# Mutating a minibinder against a Scarabaeidae lipase

The target was a lipase from Scarabaeidae.

Target sequence: MAVQKQDVTFYLFNSDTKHRGINLRKTTLDGTKMNANLPVKMLIHGWMDDYTSYWYQPTIEEYLKKGNVNVVTVSWGKHSKNLVYPTVVKAVRAVGQHVGDMITEISAKYNVPIENFHLIGHSLGAHISGFAGKTILNQRNLKVGRITGLDPAWPSFEKAMPDDRLCSNDAHFVDIIHTDAGGAGYATSIGHIDFYPNGGVKKQNGCSSLDLGCSHKRAAIYFYESINSNNFVAVEASNFTEFDYGRCNRNKRAIMGENVDRSLSGNFYLHTNKKSPFAKGPI

Starting minibinder: MEEEEELERILRIMRKIAKEAQELIEELRSEKNGDEELVKFLVIILLLLDKFIDKIKKKLKKIKEKR

Here is the predicted structure of the unmutated complex.
Amino acid sequence: MAVQKQDVTFYLFNSDTKHRGINLRKTTLDGTKMNANLPVKMLIHGWMDDYTSYWYQPTIEEYLKKGNVNVVTVSWGKHSKNLVYPTVVKAVRAVGQHVGDMITEISAKYNVPIENFHLIGHSLGAHISGFAGKTILNQRNLKVGRITGLDPAWPSFEKAMPDDRLCSNDAHFVDIIHTDAGGAGYATSIGHIDFYPNGGVKKQNGCSSLDLGCSHKRAAIYFYESINSNNFVAVEASNFTEFDYGRCNRNKRAIMGENVDRSLSGNFYLHTNKKSPFAKGPI
Amino acid sequence: MEEEEELERILRIMRKIAKEAQELIEELRSEKNGDEELVKFLVIILLLLDKFIDKIKKKLKKIKEKR
Repeated sequence: MAVQKQDVTFYLFNSDTKHRGINLRKTTLDGTKMNANLPVKMLIHGWMDDYTSYWYQPTIEEYLKKGNVNVVTVSWGKHSKNLVYPTVVKAVRAVGQHVGDMITEISAKYNVPIENFHLIGHSLGAHISGFAGKTILNQRNLKVGRITGLDPAWPSFEKAMPDDRLCSNDAHFVDIIHTDAGGAGYATSIGHIDFYPNGGVKKQNGCSSLDLGCSHKRAAIYFYESINSNNFVAVEASNFTEFDYGRCNRNKRAIMGENVDRSLSGNFYLHTNKKSPFAKGPI
Repeated sequence: MEEEEELERILRIMRKIAKEAQELIEELRSEKNGDEELVKFLVIILLLLDKFIDKIKKKLKKIKEKR
């Protein structure tokens, strides 16, 4: 099934638009709403989802509260809303190429540097973000500034080579939040910096066994909480067991989420609360 | 009332299937040379069941709000 460019839709939100999205493929009404001097945060959902994704509006709200940002929501619902998962996976690269093409169009039209783009993808959307980065790198010899992978999808990607999945080369900085590693989420580290809240596995703190997708969804929830919080403090460790024993008190610390120090690399661990606010604060 | 009871029955069945699938995933992962393709299939089934369960819960909520 070919992915047409119009099958992937893009809506802009910022301080000028407030909560009313501007369709970026319809340029006739107001091409001046994009603020070229501010970063562009692109949100990319996963399987069986669309522009109504549970984390889109909360993320937009946190970014609008923070201010000084353009938020672009990406929807590929025409292709993602298919019960046959392997068929949906076949669309992921093409969706990523269309996202990369839109980034290039935004950059040219509004004079936004490619390095000002931050792609934030959940599950399959994480790999779409990787393919968007690859598209721009191959076509322009430039890297997007950042990709955040929110529990990148594992089924169909477990043996993928870097060219066939999100990898650290896809942006100047790639940060990963693992919440269902080895299940729905990618099992191993694939970014410059990888975070493992509560070990990065199912069952995330506070998830009910009756809520099957709870852990996989938490990555995006932690991310939008982090936009206006520095309280997801993580510690570098070789594995969760060493961290949990308390042996790592003198190791490097990192802030998980929006405000991560982009000079850091490695694997970082933390505990969270069972409910919002999930961040435990300084440790 | 009949619709509510039928939806609740469907929900219980789906949760039971999901629970058994989740337990099987855990067993397979504890085995050396566990069947990775079966684990992948079961994870996909769980993700699909999650979507259907959410749909049923929304429908039940609407029915209860009418009362």

All structures and binding effects here were computed rather than measured, so they could be mistaken.

## Variant 1: L48M

Introduced into this binder, L48M was a predicted setback for binding. L48, on the binder's second helix, had rested against the target's W47 and L83. With methionine there, the binder could not be placed on the target with confidence. Both side chains are hydrophobic, so leucine's branched, less flexible shape may have mattered. The starting design was kept.

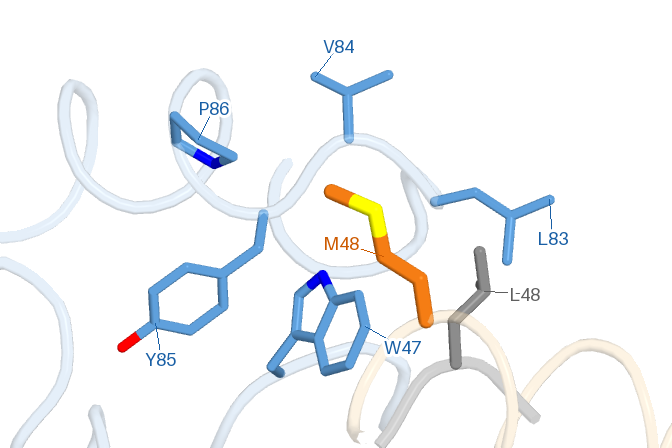
L48M near target W47, L83 and Y85, with the old side chain in gray, the new one in orange and target residues in blue. Dashes in these pictures mark polar contacts in a single prediction; only those that persist from model to model count as bonds in the text.

## Variant 2: V43S

V43S likely made the binder a looser one than the starting design. V43, also on helix 2, had sat against target P155, G183 and A184, and the serine variant gave no reliable model of the complex. Those residues form a largely nonpolar surface, which a small hydroxyl-bearing side chain would probably cover poorly. Valine stayed.

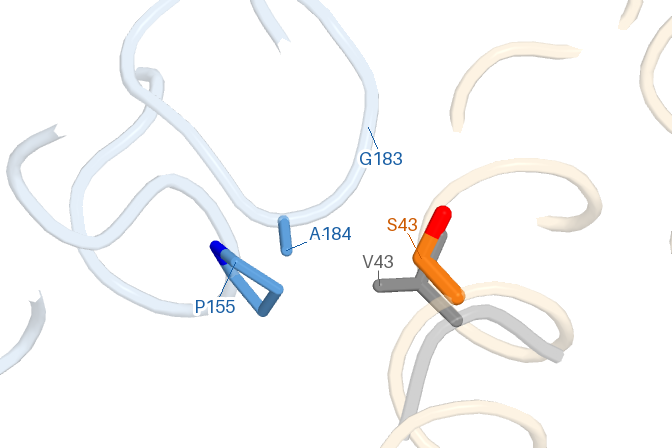
V43S beside target P155, G183 and A184.

## Variant 3: D50F

D50F was expected to lower affinity for the target. The binder's D50 had touched target L212, hydrogen-bonded to the backbone of G213 and formed a salt bridge with K217, although it also lay near the like-charged D211. The phenylalanine variant's position on the target was uncertain. A bulky ring with no polar groups was plausibly a poor match for this partly polar site, and it was dropped.

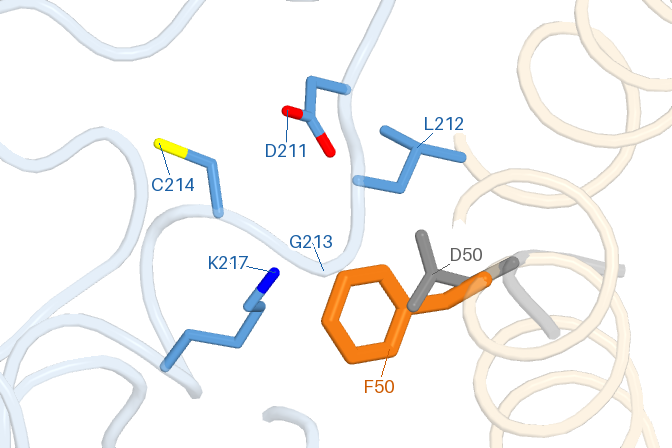
D50F with target D211, L212, G213 and K217.

## Variant 4: R29I

In silico, the R29I variant's affinity declined relative to the starting design. R29, on the binder's first helix, had leaned on target G182 and hydrogen-bonded to its backbone. Isoleucine's side chain cannot make that bond, but with no dependable bound structure to inspect, the loss could not be pinned on the bond itself. Arginine was retained.

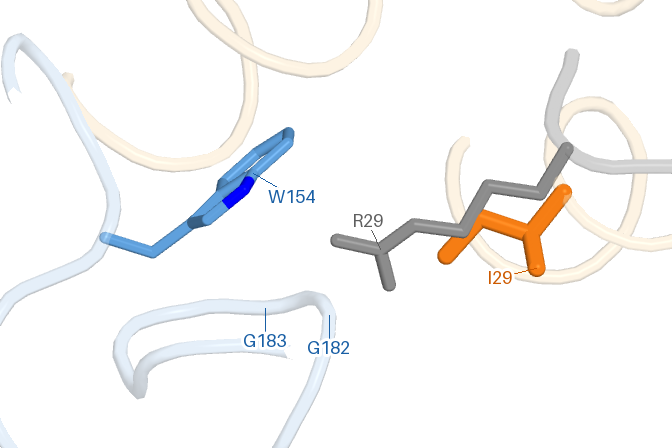
R29I near target W154, G182 and G183.

## Variant 5: V43I

What V43I produced in the prediction was tighter binding. Valine had contacted target P155, G183 and A184, while isoleucine kept P155 and G183. Elsewhere, the binder's I53 came to rest on target L212, and its R29 no longer packed against G182.

Isoleucine keeps valine's branching and adds a carbon. Together with the serine result, that suggested this spot rewards nonpolar bulk, though the shifts elsewhere may have contributed. This variant became the best design so far.

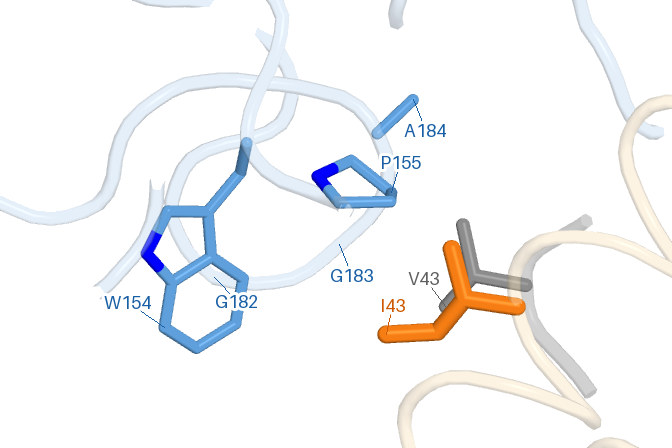
V43I with target W154, P155, G183 and A184.

## Variant 6: D50E and F52L

Introduced together, D50E and F52L were a neutral change for predicted binding. The binder's E50 kept the salt bridge to target K217 and lay against L212 and G213. It lost the backbone hydrogen bond but also escaped the close approach to D211. At binder position 52, leucine only grazed target L83, where phenylalanine had sat firmly. Gains and losses may have cancelled, but the pair could not be separated. Neither was kept.

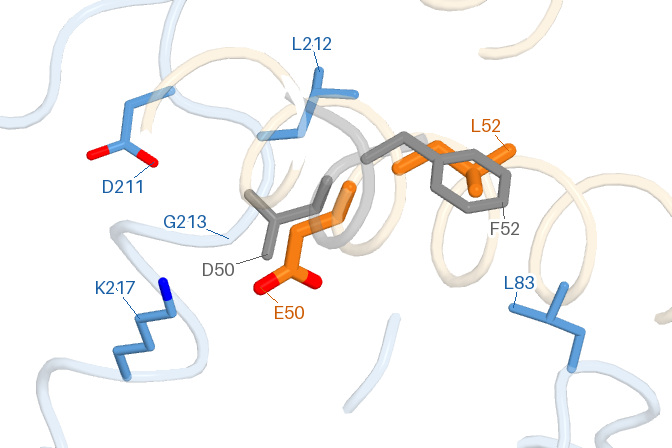
D50E and F52L with target L83, D211, L212, G213 and K217.

## Variant 7: D50N and K51Y

D50N with K51Y likely left the binder neither tighter nor looser than the best design so far. The binder's N50 retained the contact with target L212 and the hydrogen bond to G213. Being uncharged, it gave up both the K217 salt bridge and the repulsion from D211. The binder's Y51 lay on target M48, as lysine had. Position 50 thus seemed able to do without a charge, at least in this pairing. Neither mutation was carried forward.

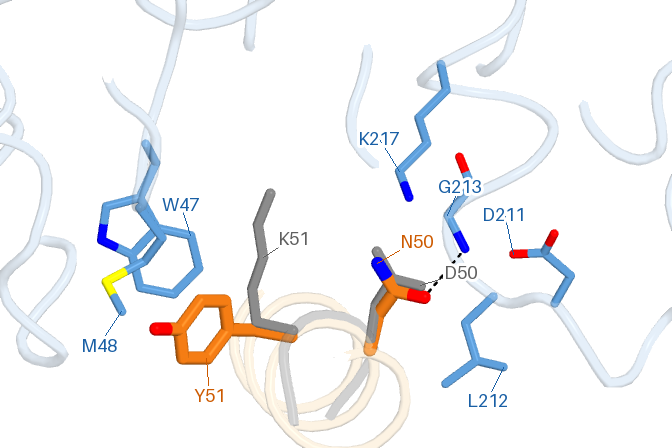
D50N and K51Y near target W47, M48, D211, G213 and K217.

## Variant 8: K40R and D54Q

K40R and D54Q together were expected to raise affinity. In the best design so far, the binder's K40 had touched target S156, whereas R40 lay along P155 and E158 and formed a salt bridge with E158. Further down helix 2, Q54 gave up aspartate's salt bridge to target K217 and only brushed that residue and D211. The binder's E37 also ceased to sit near the like-charged E158, and its L47 lost contact with target A184.

Arginine's long side chain and broad charged tip may suit a proline next to a glutamate, and glutamine removed a negative charge near target D211. Either could have helped, since neither was tried alone. Both entered the best design so far.

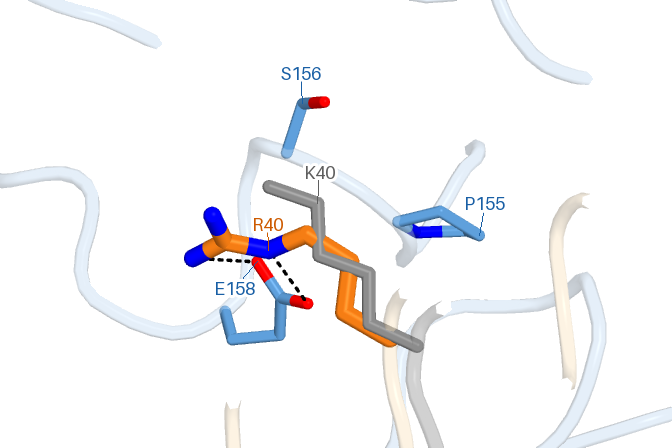
K40R with target P155, S156 and E158.

## Variant 9: A18G

In silico, the A18G variant's affinity was on par with the best design so far. The methyl group of A18, on helix 1, had rested on target L212, which glycine hardly reached. Meanwhile, binder Q22, L46 and L47 picked up target K202, L212 and A184, respectively. Binder L48 lost target L83, and binder K51 lost target W47. The interface appeared to absorb the missing methyl by resettling. Alanine stayed.

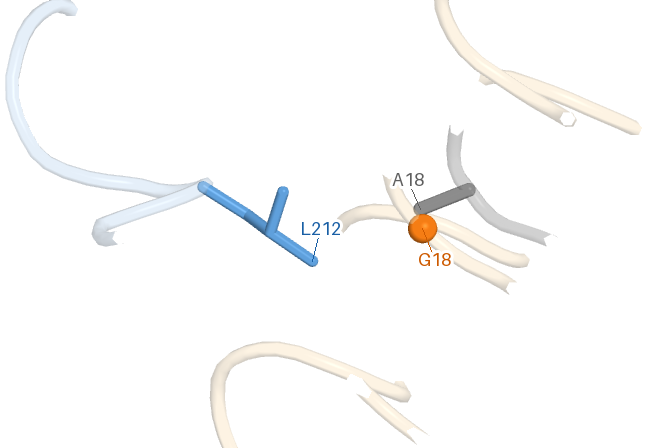
A18G beside target L212.

## Variant 10: K51F

What K51F produced was stronger modelled binding. The binder's K51 had lain against target W47 and M48, and phenylalanine contacted M48 and L83 instead. These neighbours are all hydrophobic, so an uncharged ring probably suited them better than a side chain ending in a charge.

Tyrosine here had brought no predicted gain, but it came with D50N on an earlier design, so the difference could not be assigned to its hydroxyl. K51F joined the best design so far.

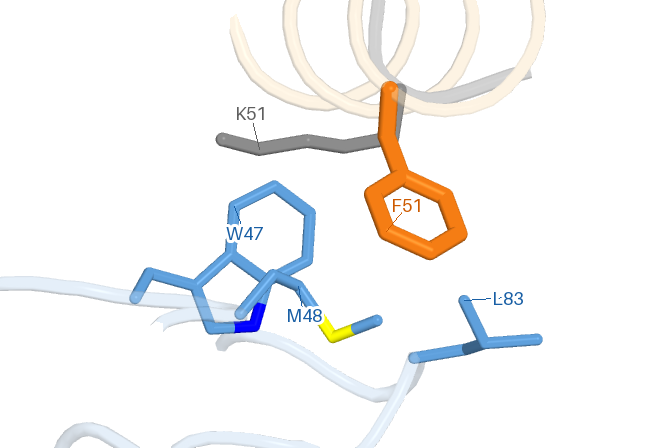
K51F with target W47, M48 and L83.

## Variant 11: R29T

Introduced into this binder, R29T was predicted to be neutral for binding. Threonine lost the hydrogen bond to the backbone of target G182 and made no lasting contact of its own. Elsewhere, binder D50 regained its salt bridge with target K217, while binder R40 stopped packing against E158.

The G182 bond therefore looked dispensable in this design. The contacts did not explain why threonine was tolerated when isoleucine, in the starting design, was not. R29 was kept.

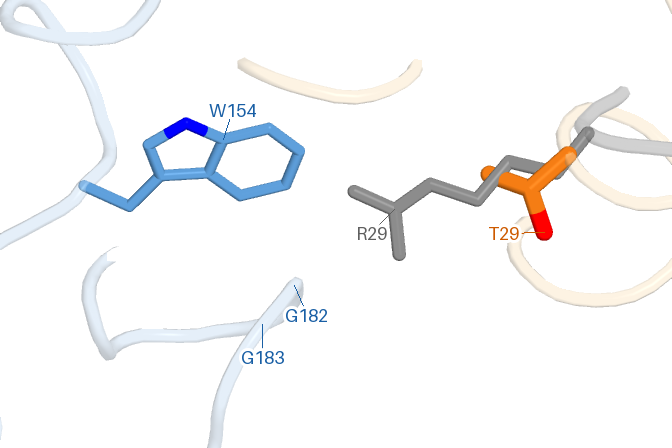
R29T near target W154, G182 and G183.

## Variant 12: R29L and L48Y

R29L with L48Y likely made the binder looser than the best design so far. The binder's L29 lost the bond to target G182 and found no steady partner. Its Y48 kept leucine's contacts with target W47 and L83 and added hydrogen bonds to the backbone of L83 and Y85. Binder L47 also reached target Y85.

The added contacts did not account for the decline. Burying a hydroxyl costs it its bonds to water, so new hydrogen bonds need not be a net gain, but either mutation could have been responsible. Both were discarded.

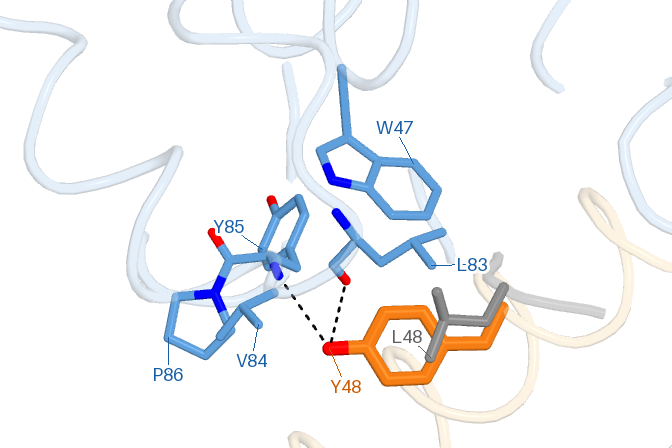
L48Y with target W47, L83, V84, Y85 and P86.

## Variant 13: L47M

L47M was expected to increase affinity for the lipase. On helix 2, the binder's L47 had been contacting only the target's W47. Methionine held that contact and extended to Y85 and A184. Its longer, unbranched side chain probably fitted between these residues more easily, and its sulfur is a good partner for aromatic rings. The same swap had been unfavorable at binder position 48, so the benefit seemed specific to this site. L47M was added to the best design so far.

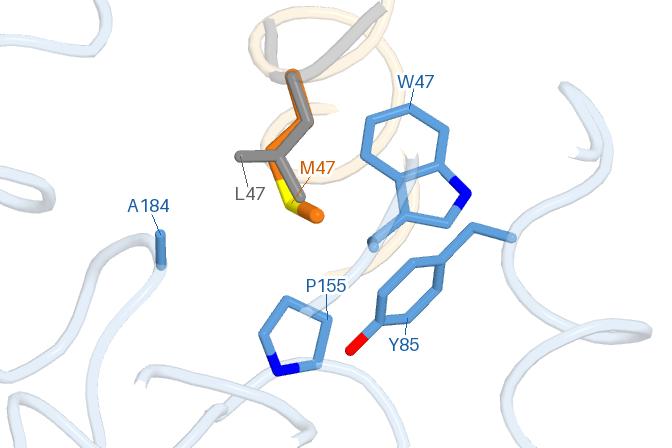
L47M with target W47, Y85, P155 and A184.

## Variant 14: R29T and I44W

In silico, affinity fell with R29T and I44W relative to the best design so far. The binder's T29 again lost hold of target G182. Its I44 had sat on target Y85 and P155, whereas tryptophan left P155, spread across W47, V84, Y85 and P86, and hydrogen-bonded to the backbone of L83.

R29T alone had been neutral before L47M was added, which made I44W the likelier cause. The large ring may have fitted poorly despite touching more of the target. Neither mutation was kept.

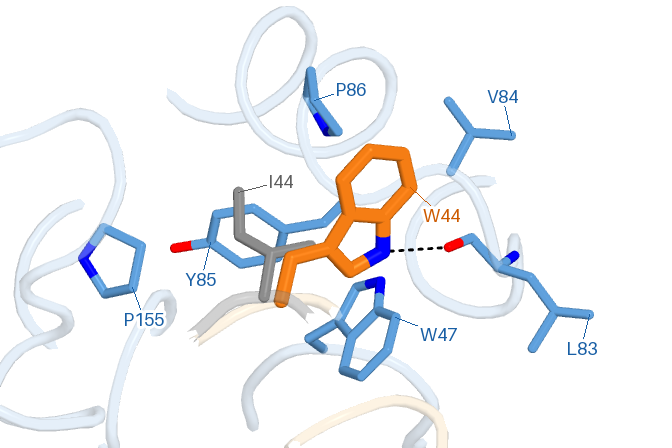
I44W with target W47, L83, Y85, P86 and P155.

## Variant 15: K19E

What K19E produced, as far as the prediction went, was unaltered binding. Neither lysine nor glutamate at this helix 1 position made a persistent contact with the target, which probably explains why reversing the charge mattered so little. Lysine stayed.

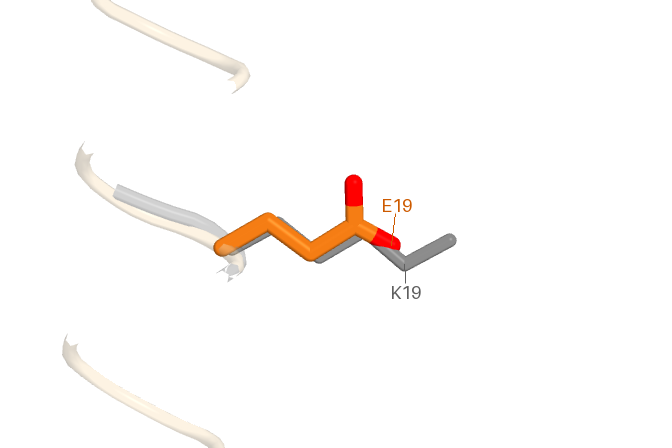
K19E on the binder, with no target residue near enough to be drawn.

## Variant 16: Q22S

Introduced into this binder, Q22S made no real difference to computed binding. Q22, on helix 1, had only skimmed target K202 and L212, and the shorter serine had no steady contact at all. Those glancing contacts apparently contributed little. The mutation was not adopted.

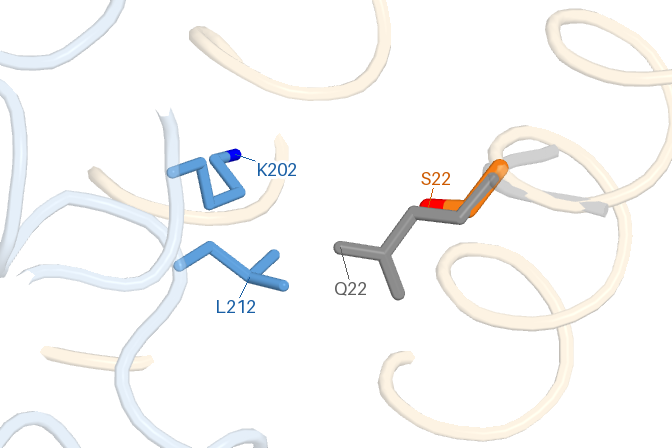
Q22S near target K202 and L212.

## Variant 17: R29W and K57Y

R29W with K57Y likely gave a looser binder than the best design so far. The binder's W29 preserved both the packing and the backbone hydrogen bond at target G182, and it also reached W154. Binder position 57 stayed clear of the target as either lysine or tyrosine. The contacts offered no explanation for the decline, and neither mutation could be singled out. Both were dropped.

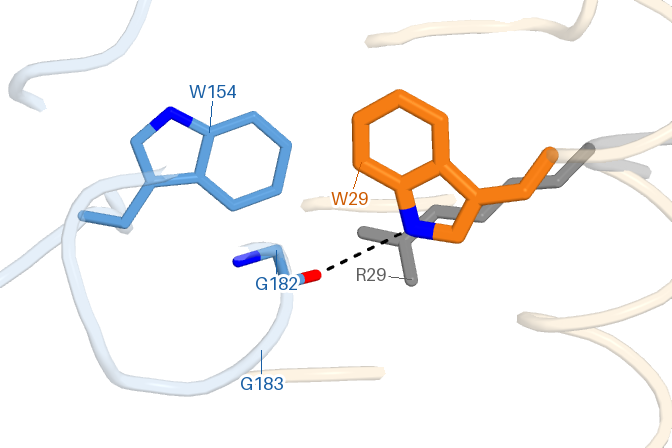
R29W with target W154, G182 and G183.

## The final design

The best design overall was variant 13, carrying K40R, V43I, L47M, K51F and D54Q, all on helix 2. It was predicted to bind far better than the starting design, and its interface was modelled with confidence. In that model, binder I43 also reached target W154, and binder Q54 hydrogen-bonded to target D211.

Final sequence: MEEEEELERILRIMRKIAKEAQELIEELRSEKNGDEELVRFLIIILMLLDFFIQKIKKKLKKIKEKR

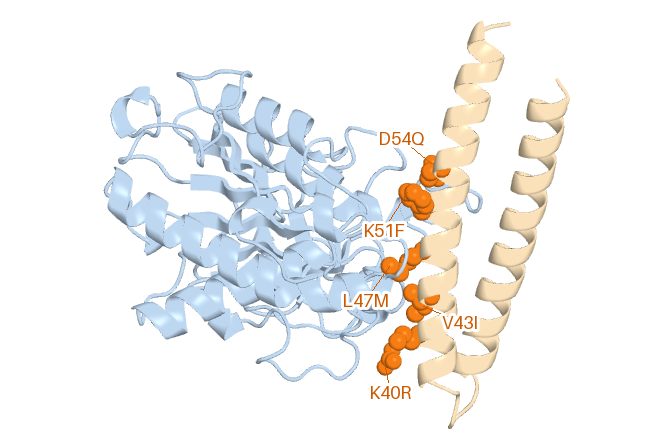
The final complex, with the target in pale blue, the binder in pale orange and the mutated side chains as orange spheres.

## What this target wants from a binder

The predictions favored a helix that lays well-fitted hydrophobic side chains across a site made mostly of loops. On the binder, that meant isoleucine at 43 against target W154, P155 and G183, methionine at 47 against target W47, Y85 and A184, and phenylalanine at 51 against target M48 and L83. Binder I44, L48 and F52 completed that face.

Around it, the predictions favored polar partners. Binder R40 paired with target E158 and binder Q54 with target D211, although their benefit was only seen jointly. Binder E36 formed a salt bridge with target K159, but was never varied. Position 50, beside target L212 and G213, appeared to need a polar side chain, with aspartate, glutamate and asparagine all tolerated in the combinations tried.

Helix 1 seemed to play a supporting role, with binder R15 and A18 on target L210 and L212, and R29 at target G182. Single changes at binder positions 18, 19 and 22 had little predicted effect. At 29, threonine could replace arginine, but every variant with a hydrophobic residue there fared worse.

The predictions argued against serine at binder position 43, methionine at 48 and phenylalanine at 50. They also cautioned against tryptophan at 44 and tyrosine at 48, each tried only in a pair, where extra contacts came with weaker predicted binding.